The target is UPF0102 protein C427_4566 from Alteromonadaceae.

Target sequence: MKWIKQALSPLIGSEAERIARTFLEQQGLTFILQNYRCRTGEIDLVMQDGDELVFVEVKYRSRSQYGSAIEFFHARKKRKFESAVMHYMQDKGFNPSIVPHRIDLVAIEGKGQQQQNINWLKSV

Starting antibody Fv, numbered sequentially along each chain: VH: QVQLVQSGAEVKKPGASVKVSCKAFGYTFTNYAIHWVRQAPGQGLEWVGWINLSKGKTNYAQKFQGRVTMTRDTSISTAYMELSRLRSDDTAVYYCARDGLAPDPFEIWGQGTMVTVSS VL: DIQMTQSPSSVSASVGDRVTIACRASESINKYLNWYQQRPGKAPQLLIYAANRLYSGVPSRFSGSGSGTDFTLTINSLQPEDFATYYCQQYYTDRFTFGGGTKLEIK

Backbone model:
Amino acid sequence: MKWIKQALSPLIGSEAERIARTFLEQQGLTFILQNYRCRTGEIDLVMQDGDELVFVEVKYRSRSQYGSAIEFFHARKKRKFESAVMHYMQDKGFNPSIVPHRIDLVAIEGKGQQQQNINWLKSV
Amino acid sequence: QVQLVQSGAEVKKPGASVKVSCKAFGYTFTNYAIHWVRQAPGQGLEWVGWINLSKGKTNYAQKFQGRVTMTRDTSISTAYMELSRLRSDDTAVYYCARDGLAPDPFEIWGQGTMVTVSS
Amino acid sequence: DIQMTQSPSSVSASVGDRVTIACRASESINKYLNWYQQRPGKAPQLLIYAANRLYSGVPSRFSGSGSGTDFTLTINSLQPEDFATYYCQQYYTDRFTFGGGTKLEIK
């Protein structure tokens, strides 16, 4: 079923990140950086919410079984993402113990129709 | 173009209060904290505290607890430090400074405000 | 709060000299240490953050080293504009503290 999902998934990587960034900017967050990469992982978006750094994982999903996919993401990818966050903060000279920060998930649901649902999960 | 501009020098009697202002230019005011640092004549730097400008949360050095109040007015991009029950050893230059926690990592200091406390 | 002790309190040197300034924290601060330069009558300016990273626009003759409790600022080949007072400052906790300063004077 890979080819069917690919054929029905009109949103891919960079477009999903663009949509997520635009949404978050409309919510009052300020853009810092996109696509941070290090040996330990990657961060899709780095945003600022007042004095708080917000590290964002962006996920496109079809309207399939949501809970299953999110639970897998938390168990498998979260540790890798947290490692990339610590690498980013260290690389910039931030002290993670005193610099307010959080990890958010932006899940985009839809199929290239004009109707897209955006689920913003804070502090995952 | 990014700068912090402070209010002018003040002369106060012991027991009075002083309120120093710090106006920000050229950046998004609420995305950073403002720190206050003082320097008595011929002496070193002493951290007074910080204020989060979006939520107004403060953290003060223990020495100043109960005597210092830091506030801000986001509509005019201005932070304030008020020090009460002044004594002669509060005579100092008071600086405001933006910390470098954001994507514009430039640390910017105001020009300083001389506060003189004399009997 | 974490006490920062600088040594020496002053140093005399000539243009072209190499100077090293020490800073000791009363407990480990990892690498969360800044160095500032303050010229007479001016506000301080950041030189080095995270113990060893040069701030933007700072000349490469400045360098920092150390971690834990013992830190150094080194100035290679002193220039006339380097005669100033230097401060270390920890940001390991959210209650920042400065060292007492080191005044660098022309010999």
């Amino acid at each position: 079923m890979k080819w069917i999902k690919q054929a029905l998934s009109p949103l891919i990587g960079s477009e999903a990140e663009r949509i997520a960034r635009t949404f978050l900017e409309q919510q009052g967050l300020t853009f810092i950086l996109q696509n941070y990469r290090c040996r330990t992982g990657e961060i899709d978006l780095v945003m600022q919410d007042g004095d708080e750094l917000v590290f964002v994982e962006v996920k496109y999903r079809s309207r399939s079984q949501y809970g299953s996919a999110i639970e897998f993401f938390h168990a498998r990818k979260k540790r890798k993402f947290e490692s990339a966050v610590m690498h980013y903060m260290q690389d910039k000279g931030f002290n993670p113990s005193i610099v307010p920060h959080r990890i958010d998930l932006v899940a985009i649901e839809g199929k290239g129709q004009q109707q897209q649902n955006i689920n913003w999960l804070k502090s995952v | 173009q990014v700068q912090l501009v402070q209010s002018g020098a003040e002369v106060k009697k012991p027991g009075a209060s002083v309120k120093v202002s710090c106006k920000a230019f050229g950046y998004t005011f609420t995305n950073y904290a403002i720190h206050w640092v003082r320097q008595a004549p011929g002496q070193g730097l002493e951290w007074v505290g910080w204020i989060n400008l979006s939520k107004g949360k403060t953290n003060y050095a223990q020495k100043f607890q109960g005597r210092v109040t830091m506030t801000r007015d986001t509509s005019i991009s201005t932070a304030y430090m008020e020090l009460s029950r002044l004594r002669s050893d509060d005579t100092a230059v008071y600086y405001c400074a933006r910390d470098g926690l954001a994507p514009d990592p430039f640390e910017i200091w105001g020009q300083g405000t001389m506060v003189t406390v004399s009997s | 709060d974490i006490q920062m002790t600088q040594s020496p309190s002053s140093v005399s040197a000539s243009v072209g000299d190499r100077v090293t300034i020490a800073c000791r924290a009363s407990e480990s601060i990892n690498k969360y240490l800044n160095w500032y330069q303050q010229r007479p009558g001016k506000a301080p300016q950041l030189l080095i953050y995270a113990a060893n990273r040069l701030y933007s626009g700072v000349p490469s003759r400045f360098s920092g080293s150390g971690s834990g409790t013992d830190f150094t600022l080194t100035i290679n080949s002193l220039q006339p504009e380097d005669f100033a007072t230097y401060y270390c400052q920890q940001y390991y906790t959210d209650r920042f503290t400065f060292g007492g300063g080191t005044k660098l004077e022309i010999k």

All structures and binding effects here are model predictions, and experiments might show something different.

Heavy p.Thr30Ser, heavy p.Asn31Ser and light p.Phe96Met together have a strongly negative predicted binding outlook relative to the starting design, which serves as the template. In the template, heavy Asn31 in CDR-H1 hydrogen-bonds to target Thr30 and Gln48, heavy Thr30 grazes target Gly50 and Asp51, and light Phe96 in CDR-L3 rests against target Ile98. The variant has no reliable pose, and the loss cannot be assigned to any one change.

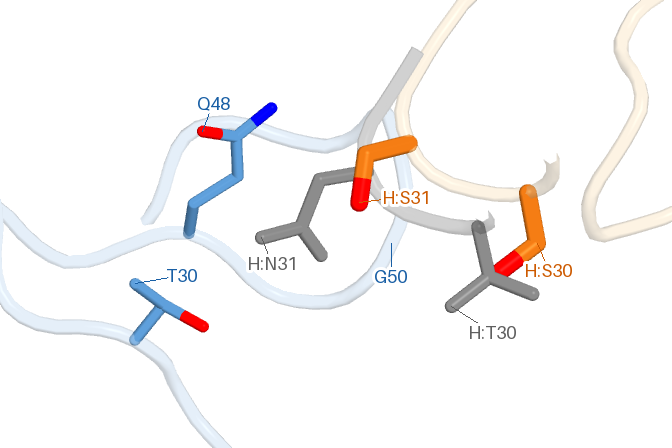
Heavy p.Asn31Ser and p.Thr30Ser near target Thr30, Gln48 and Gly50, with old side chains gray, new ones orange and target residues blue. Each close-up shows one of several predicted models, with close polar atoms joined by dashes; only those that persist from model to model count as bonds in the text.

Following light p.Arg53Asn, predicted binding is sharply reduced. Light Arg53 in CDR-L2 forms a salt bridge with Asp91, on a target helix, and hydrogen-bonds to its backbone. Asparagine is shorter and neutral, so lost reach and charge are plausible causes, although the variant cannot be placed with confidence.

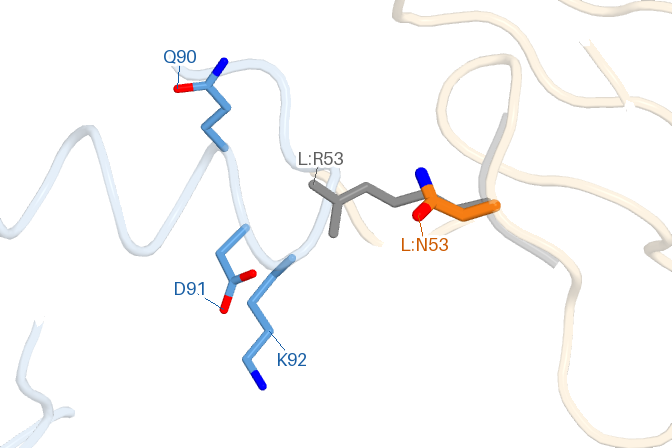
Light p.Arg53Asn laid onto the template pose, beside target Gln90, Asp91 and Lys92.

Heavy p.Ala102Trp is predicted to be highly unfavorable for binding. Heavy Ala102 in CDR-H3 only brushes target Phe94. No dependable pose emerges with tryptophan, which suggests that a faint contact here does not mean there is room for a large ring.

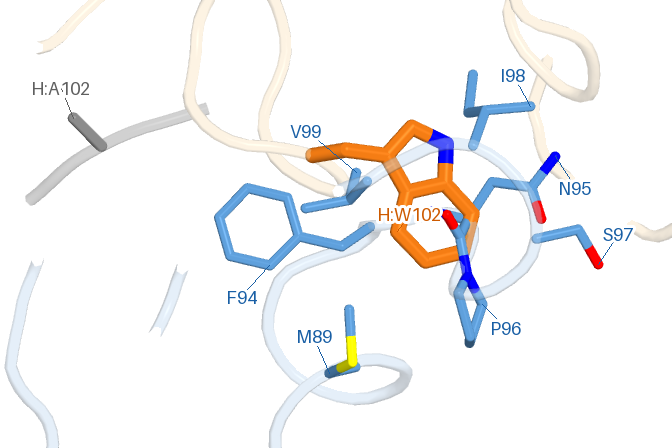
Heavy p.Ala102Trp laid onto the template pose, with target Met89 and Phe94 through Val99.

For heavy p.Asn31Asp with light p.Tyr92Leu and p.Phe96Met, the computed binding outlook is strongly negative. Aspartate puts a charge where heavy Asn31 hydrogen-bonds to target Thr30, and methionine replaces the ring lying against target Ile98. Light Tyr92 in CDR-L3 bonds to target Asn95 through the backbone, which leucine could in principle also do. The new contacts are uncertain, so the cause stays open.

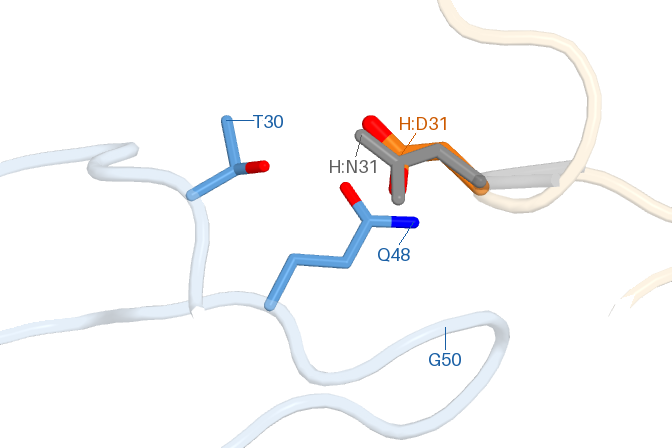
Heavy p.Asn31Asp laid onto the template pose, near target Thr30, Gln48 and Gly50.

After heavy p.Asn31Asp with light p.Asp94Asn and p.Phe96Leu, modelled binding is greatly reduced. Light Asp94 and Phe96 both sit against target Ile98 in the template, so this variant alters that patch along with the polar contacts of heavy Asn31. It yields no trustworthy pose, and either site could be responsible.

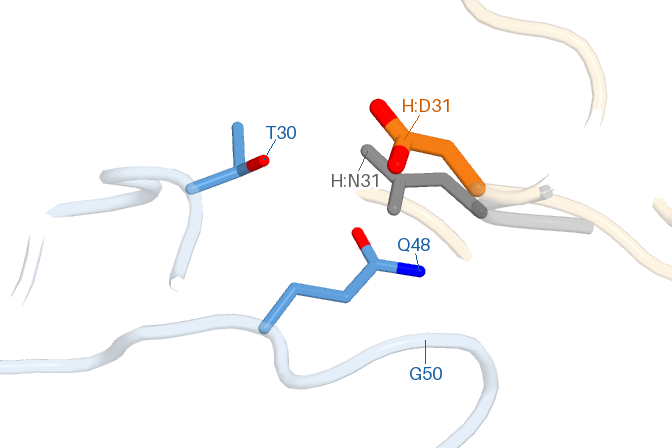
Heavy p.Asn31Asp overlaid on the template pose, with target Thr30, Gln48 and Gly50.

Light p.Tyr32Gly is computed to be very unfavorable for binding. Light Tyr32 in CDR-L1 lies against Asn95 in a target loop. Glycine removes the whole side chain and makes the backbone more flexible, and either effect might explain why the variant finds no clear position on the target.

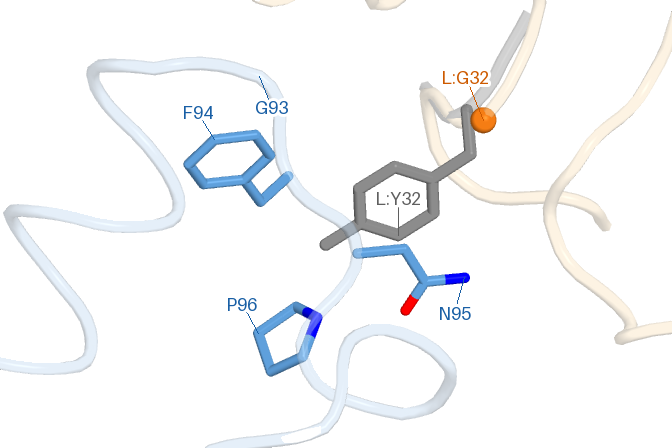
Light p.Tyr32Gly laid onto the template pose, beside target Gly93 through Pro96.

The predicted binding outlook for heavy p.Asn31Leu is strongly negative. Leucine is close to asparagine in size but cannot form side-chain hydrogen bonds. Its own contacts are unresolved, but this isolated change suggests that the site by target Thr30 and Gln48 needs polarity as well as shape.

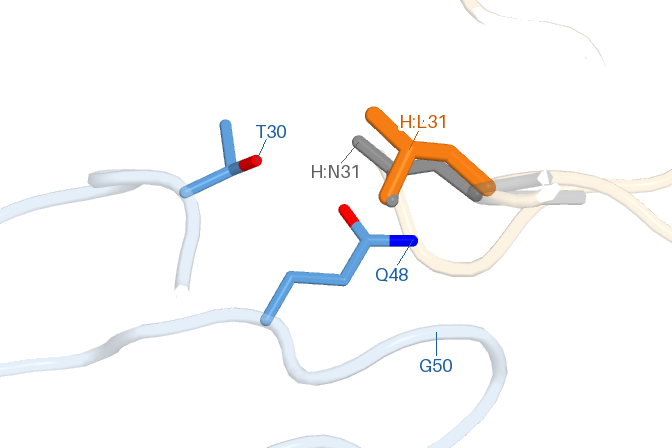
Heavy p.Asn31Leu with target Thr30, Gln48 and Gly50.

Following heavy p.Ala102Thr, predicted binding is reduced. Threonine adds a branch and a hydroxyl where alanine skims target Phe94, and the resulting pose is uncertain. The penalty is milder than with tryptophan, consistent with a position that prefers a small side chain.

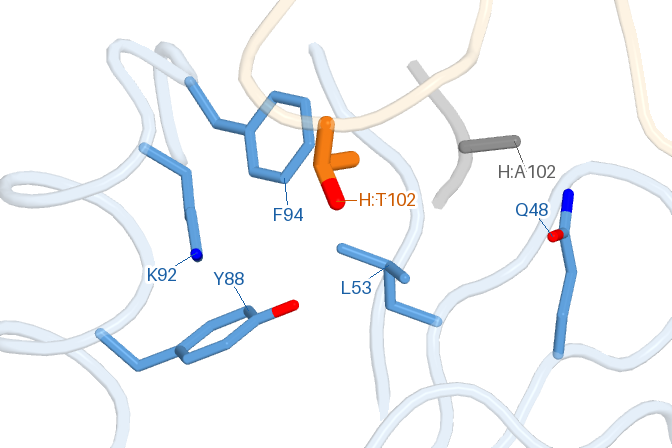
Heavy p.Ala102Thr laid onto the template pose, among target Gln48, Leu53, Tyr88, Lys92 and Phe94.

Light p.Tyr49Ser is expected to be highly unfavorable for binding. Although it is a framework residue, light Tyr49 lies against target Gly93, where the absence of a side chain lets a ring approach the backbone. Serine is probably too short to do the same, though there is no reliable pose to confirm it.

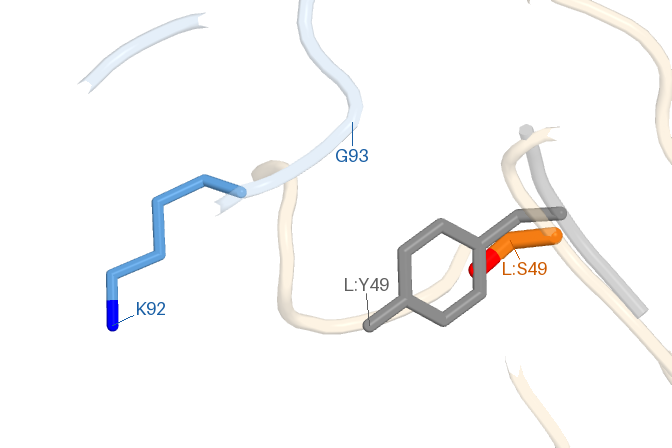
Light p.Tyr49Ser laid onto the template pose, beside target Lys92 and Gly93.

For light p.Asp94Asn alone, the modelled binding outlook is strongly negative. Light Asp94 touches target Ile98 and forms no salt bridge with the target, yet the similarly shaped amide leaves the complex poorly defined. The contacts do not explain this result.

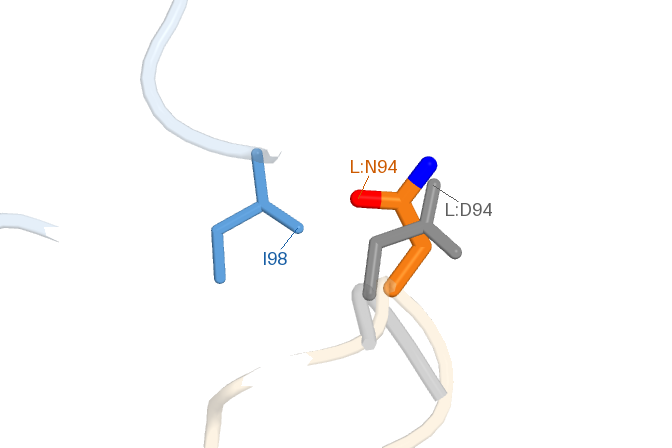
Light p.Asp94Asn laid onto the template pose, next to target Ile98.

Following heavy p.Asn31Asp and p.Leu101Pro with light p.Tyr91Phe, predicted binding falls steeply. In the template, heavy Leu101 in CDR-H3 presses on target Phe94, while light Tyr91 in CDR-L3 hydrogen-bonds to the backbone of target Gly93 and contacts target Asn95 and Ile98. Phenylalanine lacks the hydroxyl, proline constrains the loop, and aspartate charges the heavy Asn31 site. Any of these could contribute, and the variant has no settled pose.

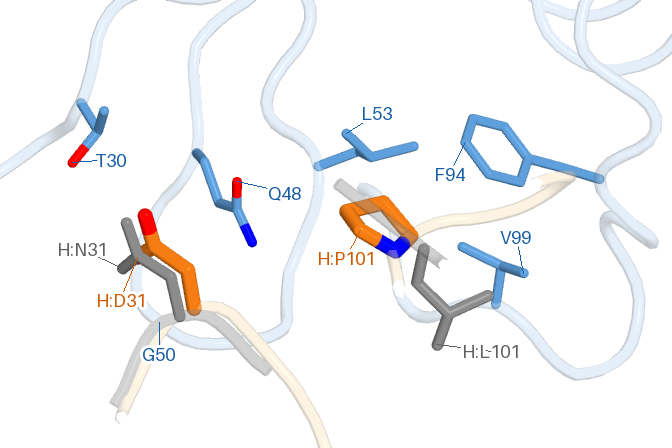
Heavy p.Leu101Pro and p.Asn31Asp laid onto the template pose, with target Thr30, Gln48, Phe94 and Val99.

Heavy p.Ser54Lys with light p.Tyr32Phe and p.Tyr92Phe is predicted to be unfavorable for binding. Heavy Ser54 in CDR-H2 only grazes target Gly50 and Asp51, and both light tyrosines contact target Asn95. The rings survive, but without a dependable pose the effect of losing their hydroxyls cannot be told from that of adding lysine.

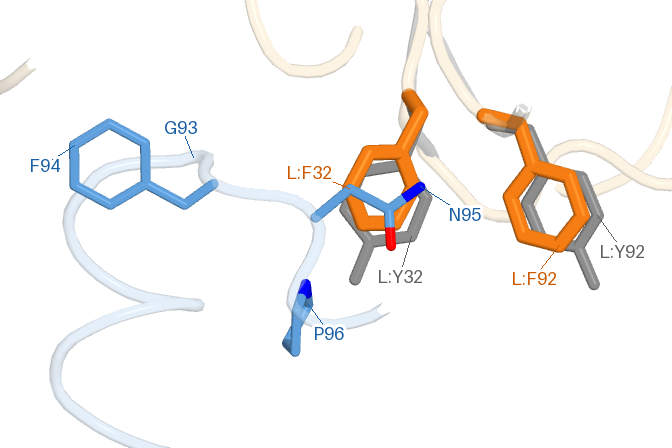
Light p.Tyr32Phe and p.Tyr92Phe laid onto the template pose, beside target Gly93 through Pro96.

Heavy p.Asn31Tyr and p.Pro103Tyr with light p.Tyr32Lys have a strongly negative computed binding outlook. Bulky rings replace heavy Asn31, beside target Thr30 and Gln48, and heavy Pro103 in CDR-H3, which rests on target Ile32. A flexible, charged lysine replaces the ring against target Asn95. Crowding and lost packing are both plausible, but the new contacts are unresolved. The starting design remains the template.

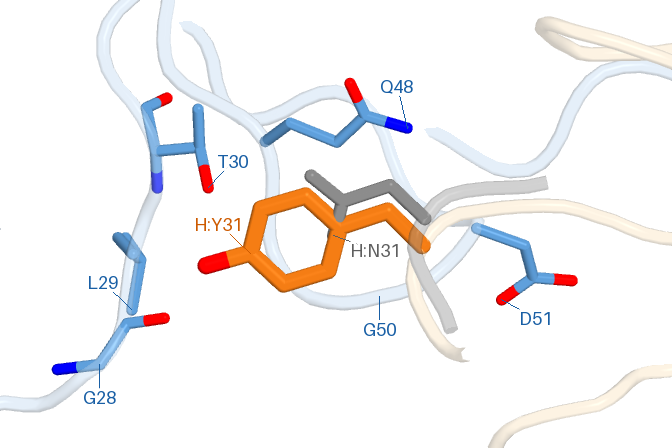
Heavy p.Asn31Tyr laid onto the template pose, near target Thr30, Gln48, Gly50 and Asp51.

Following heavy p.Asp99Gly, predicted binding is enhanced. Neither residue at this CDR-H3 position keeps a steady contact with the target, so direct contacts do not account for the gain. Removing a charge or freeing the backbone may help the loop seat its neighboring residues. This variant becomes the template.

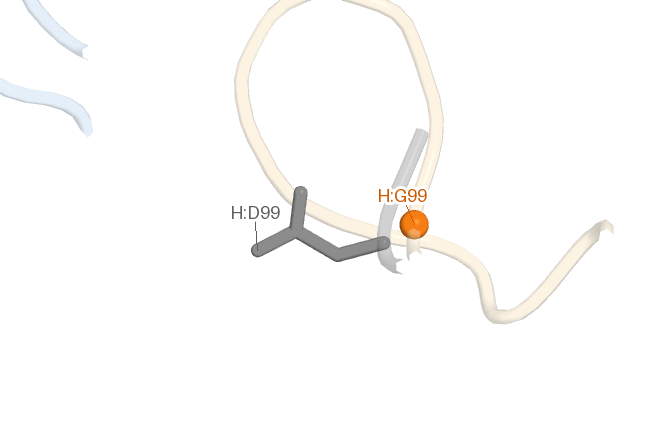
Heavy p.Asp99Gly, with no target residue close enough to be drawn.

Heavy p.Asn52Arg is computed to be favorable for binding. Heavy Asn52 in CDR-H2 hydrogen-bonds to Asp51 in a target loop. Arginine forms a salt bridge there instead and lies against both target Asp51 and Pro100, so the gain probably comes from complementary charge and the longer side chain's added packing. The change joins heavy Gly99 in the template.

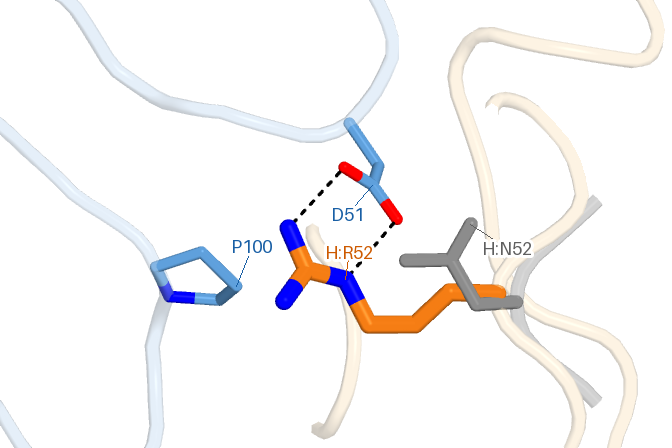
Heavy p.Asn52Arg with target Asp51 and Pro100.

For heavy p.Ser54Arg with light p.Thr93Val and p.Asp94Pro, the predicted binding outlook is strongly negative. Where serine skimmed target Asp51, heavy Arg54 forms a salt bridge with target Asp49, and light Tyr49 regains contact with target Gly93. However, light Val93 loses threonine's glancing contacts with target Asn95 and Ile98, light Pro94 only brushes the Ile98 that aspartate rested on, and heavy Arg52 leaves target Pro100. The lost packing may outweigh the new salt bridge. That fits the earlier sensitivity of light Asp94, though no single change is isolated here. The template is unchanged.

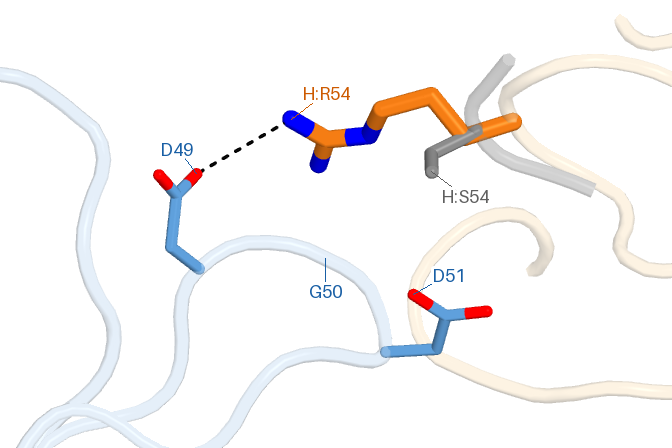
Heavy p.Ser54Arg beside target Asp49, Gly50 and Asp51.

Following heavy p.Tyr32Arg and p.Asp104Thr with light p.Tyr92His, modelled binding is enhanced. Heavy Tyr32 in CDR-H1 only grazes target Asp51, whereas arginine hydrogen-bonds to target Gln48. Heavy position 104 in CDR-H3 trades a faint contact with target Phe94 for one with Ile98, and light His92 keeps the backbone hydrogen bond to target Asn95. Nearby, heavy Pro103 gains packing against target Val99, while heavy Leu101 loses contact with target Gln48. The new hydrogen bond and a reseated CDR-H3 may both help, but the changes cannot be credited separately. All three enter the template.

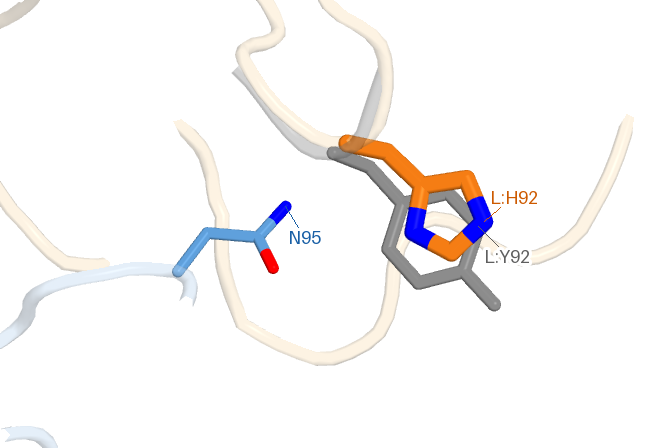
Light p.Tyr92His beside target Asn95.

This last variant is the best design overall, carrying heavy p.Tyr32Arg, p.Asn52Arg, p.Asp99Gly and p.Asp104Thr with light p.Tyr92His. Its predicted binding is far better than that of the starting design, and its interface is modelled with confidence.

Final sequence: VH: QVQLVQSGAEVKKPGASVKVSCKAFGYTFTNRAIHWVRQAPGQGLEWVGWIRLSKGKTNYAQKFQGRVTMTRDTSISTAYMELSRLRSDDTAVYYCARGGLAPTPFEIWGQGTMVTVSS VL: DIQMTQSPSSVSASVGDRVTIACRASESINKYLNWYQQRPGKAPQLLIYAANRLYSGVPSRFSGSGSGTDFTLTINSLQPEDFATYYCQQYHTDRFTFGGGTKLEIK

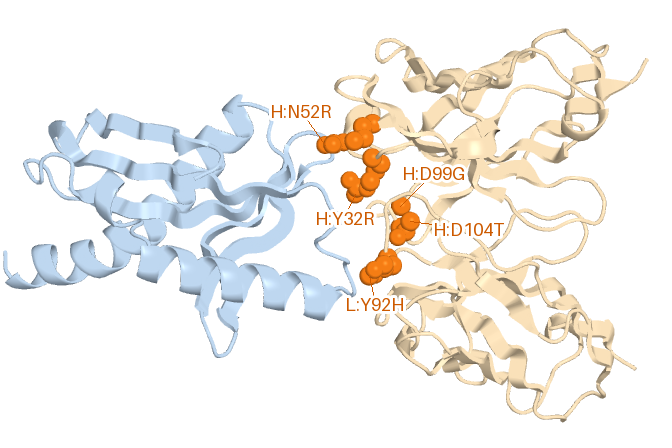
The whole final complex, with the target pale blue, the binder pale orange and the side chains that differ from the start as orange spheres.

The predictions favor a binder that encloses the target loop from Gly93 to Pro100 with rings and nonpolar side chains. Light Tyr32 and Tyr91 cover target Asn95, with Tyr91 also hydrogen-bonding to the backbone of target Gly93, and light Tyr91, Asp94 and Phe96 surround target Ile98. Heavy Leu101 and a small residue at heavy 102 meet target Phe94, while heavy Pro103 lies on target Val99 and Pro100. Light 92 bonds through its backbone and accepts histidine, at least in the final combination.

Around that loop, the predictions favor well-placed polar groups: asparagine at heavy 31 and arginine at heavy 32 by target Gln48, arginine at heavy 52 for target Asp51, and arginine at light 53 for the backbone of target Gln90 and Asp91. They also prefer glycine to aspartate at heavy 99, despite its lack of direct contact. They disfavor enlarging heavy Ala102, putting leucine at heavy 31, stripping the ring from light Tyr32 or Tyr49, and replacing light Arg53 or Asp94. Added positive charge is not enough in itself, since both variants with a basic residue at heavy 54, each alongside other changes, are predicted to bind less well.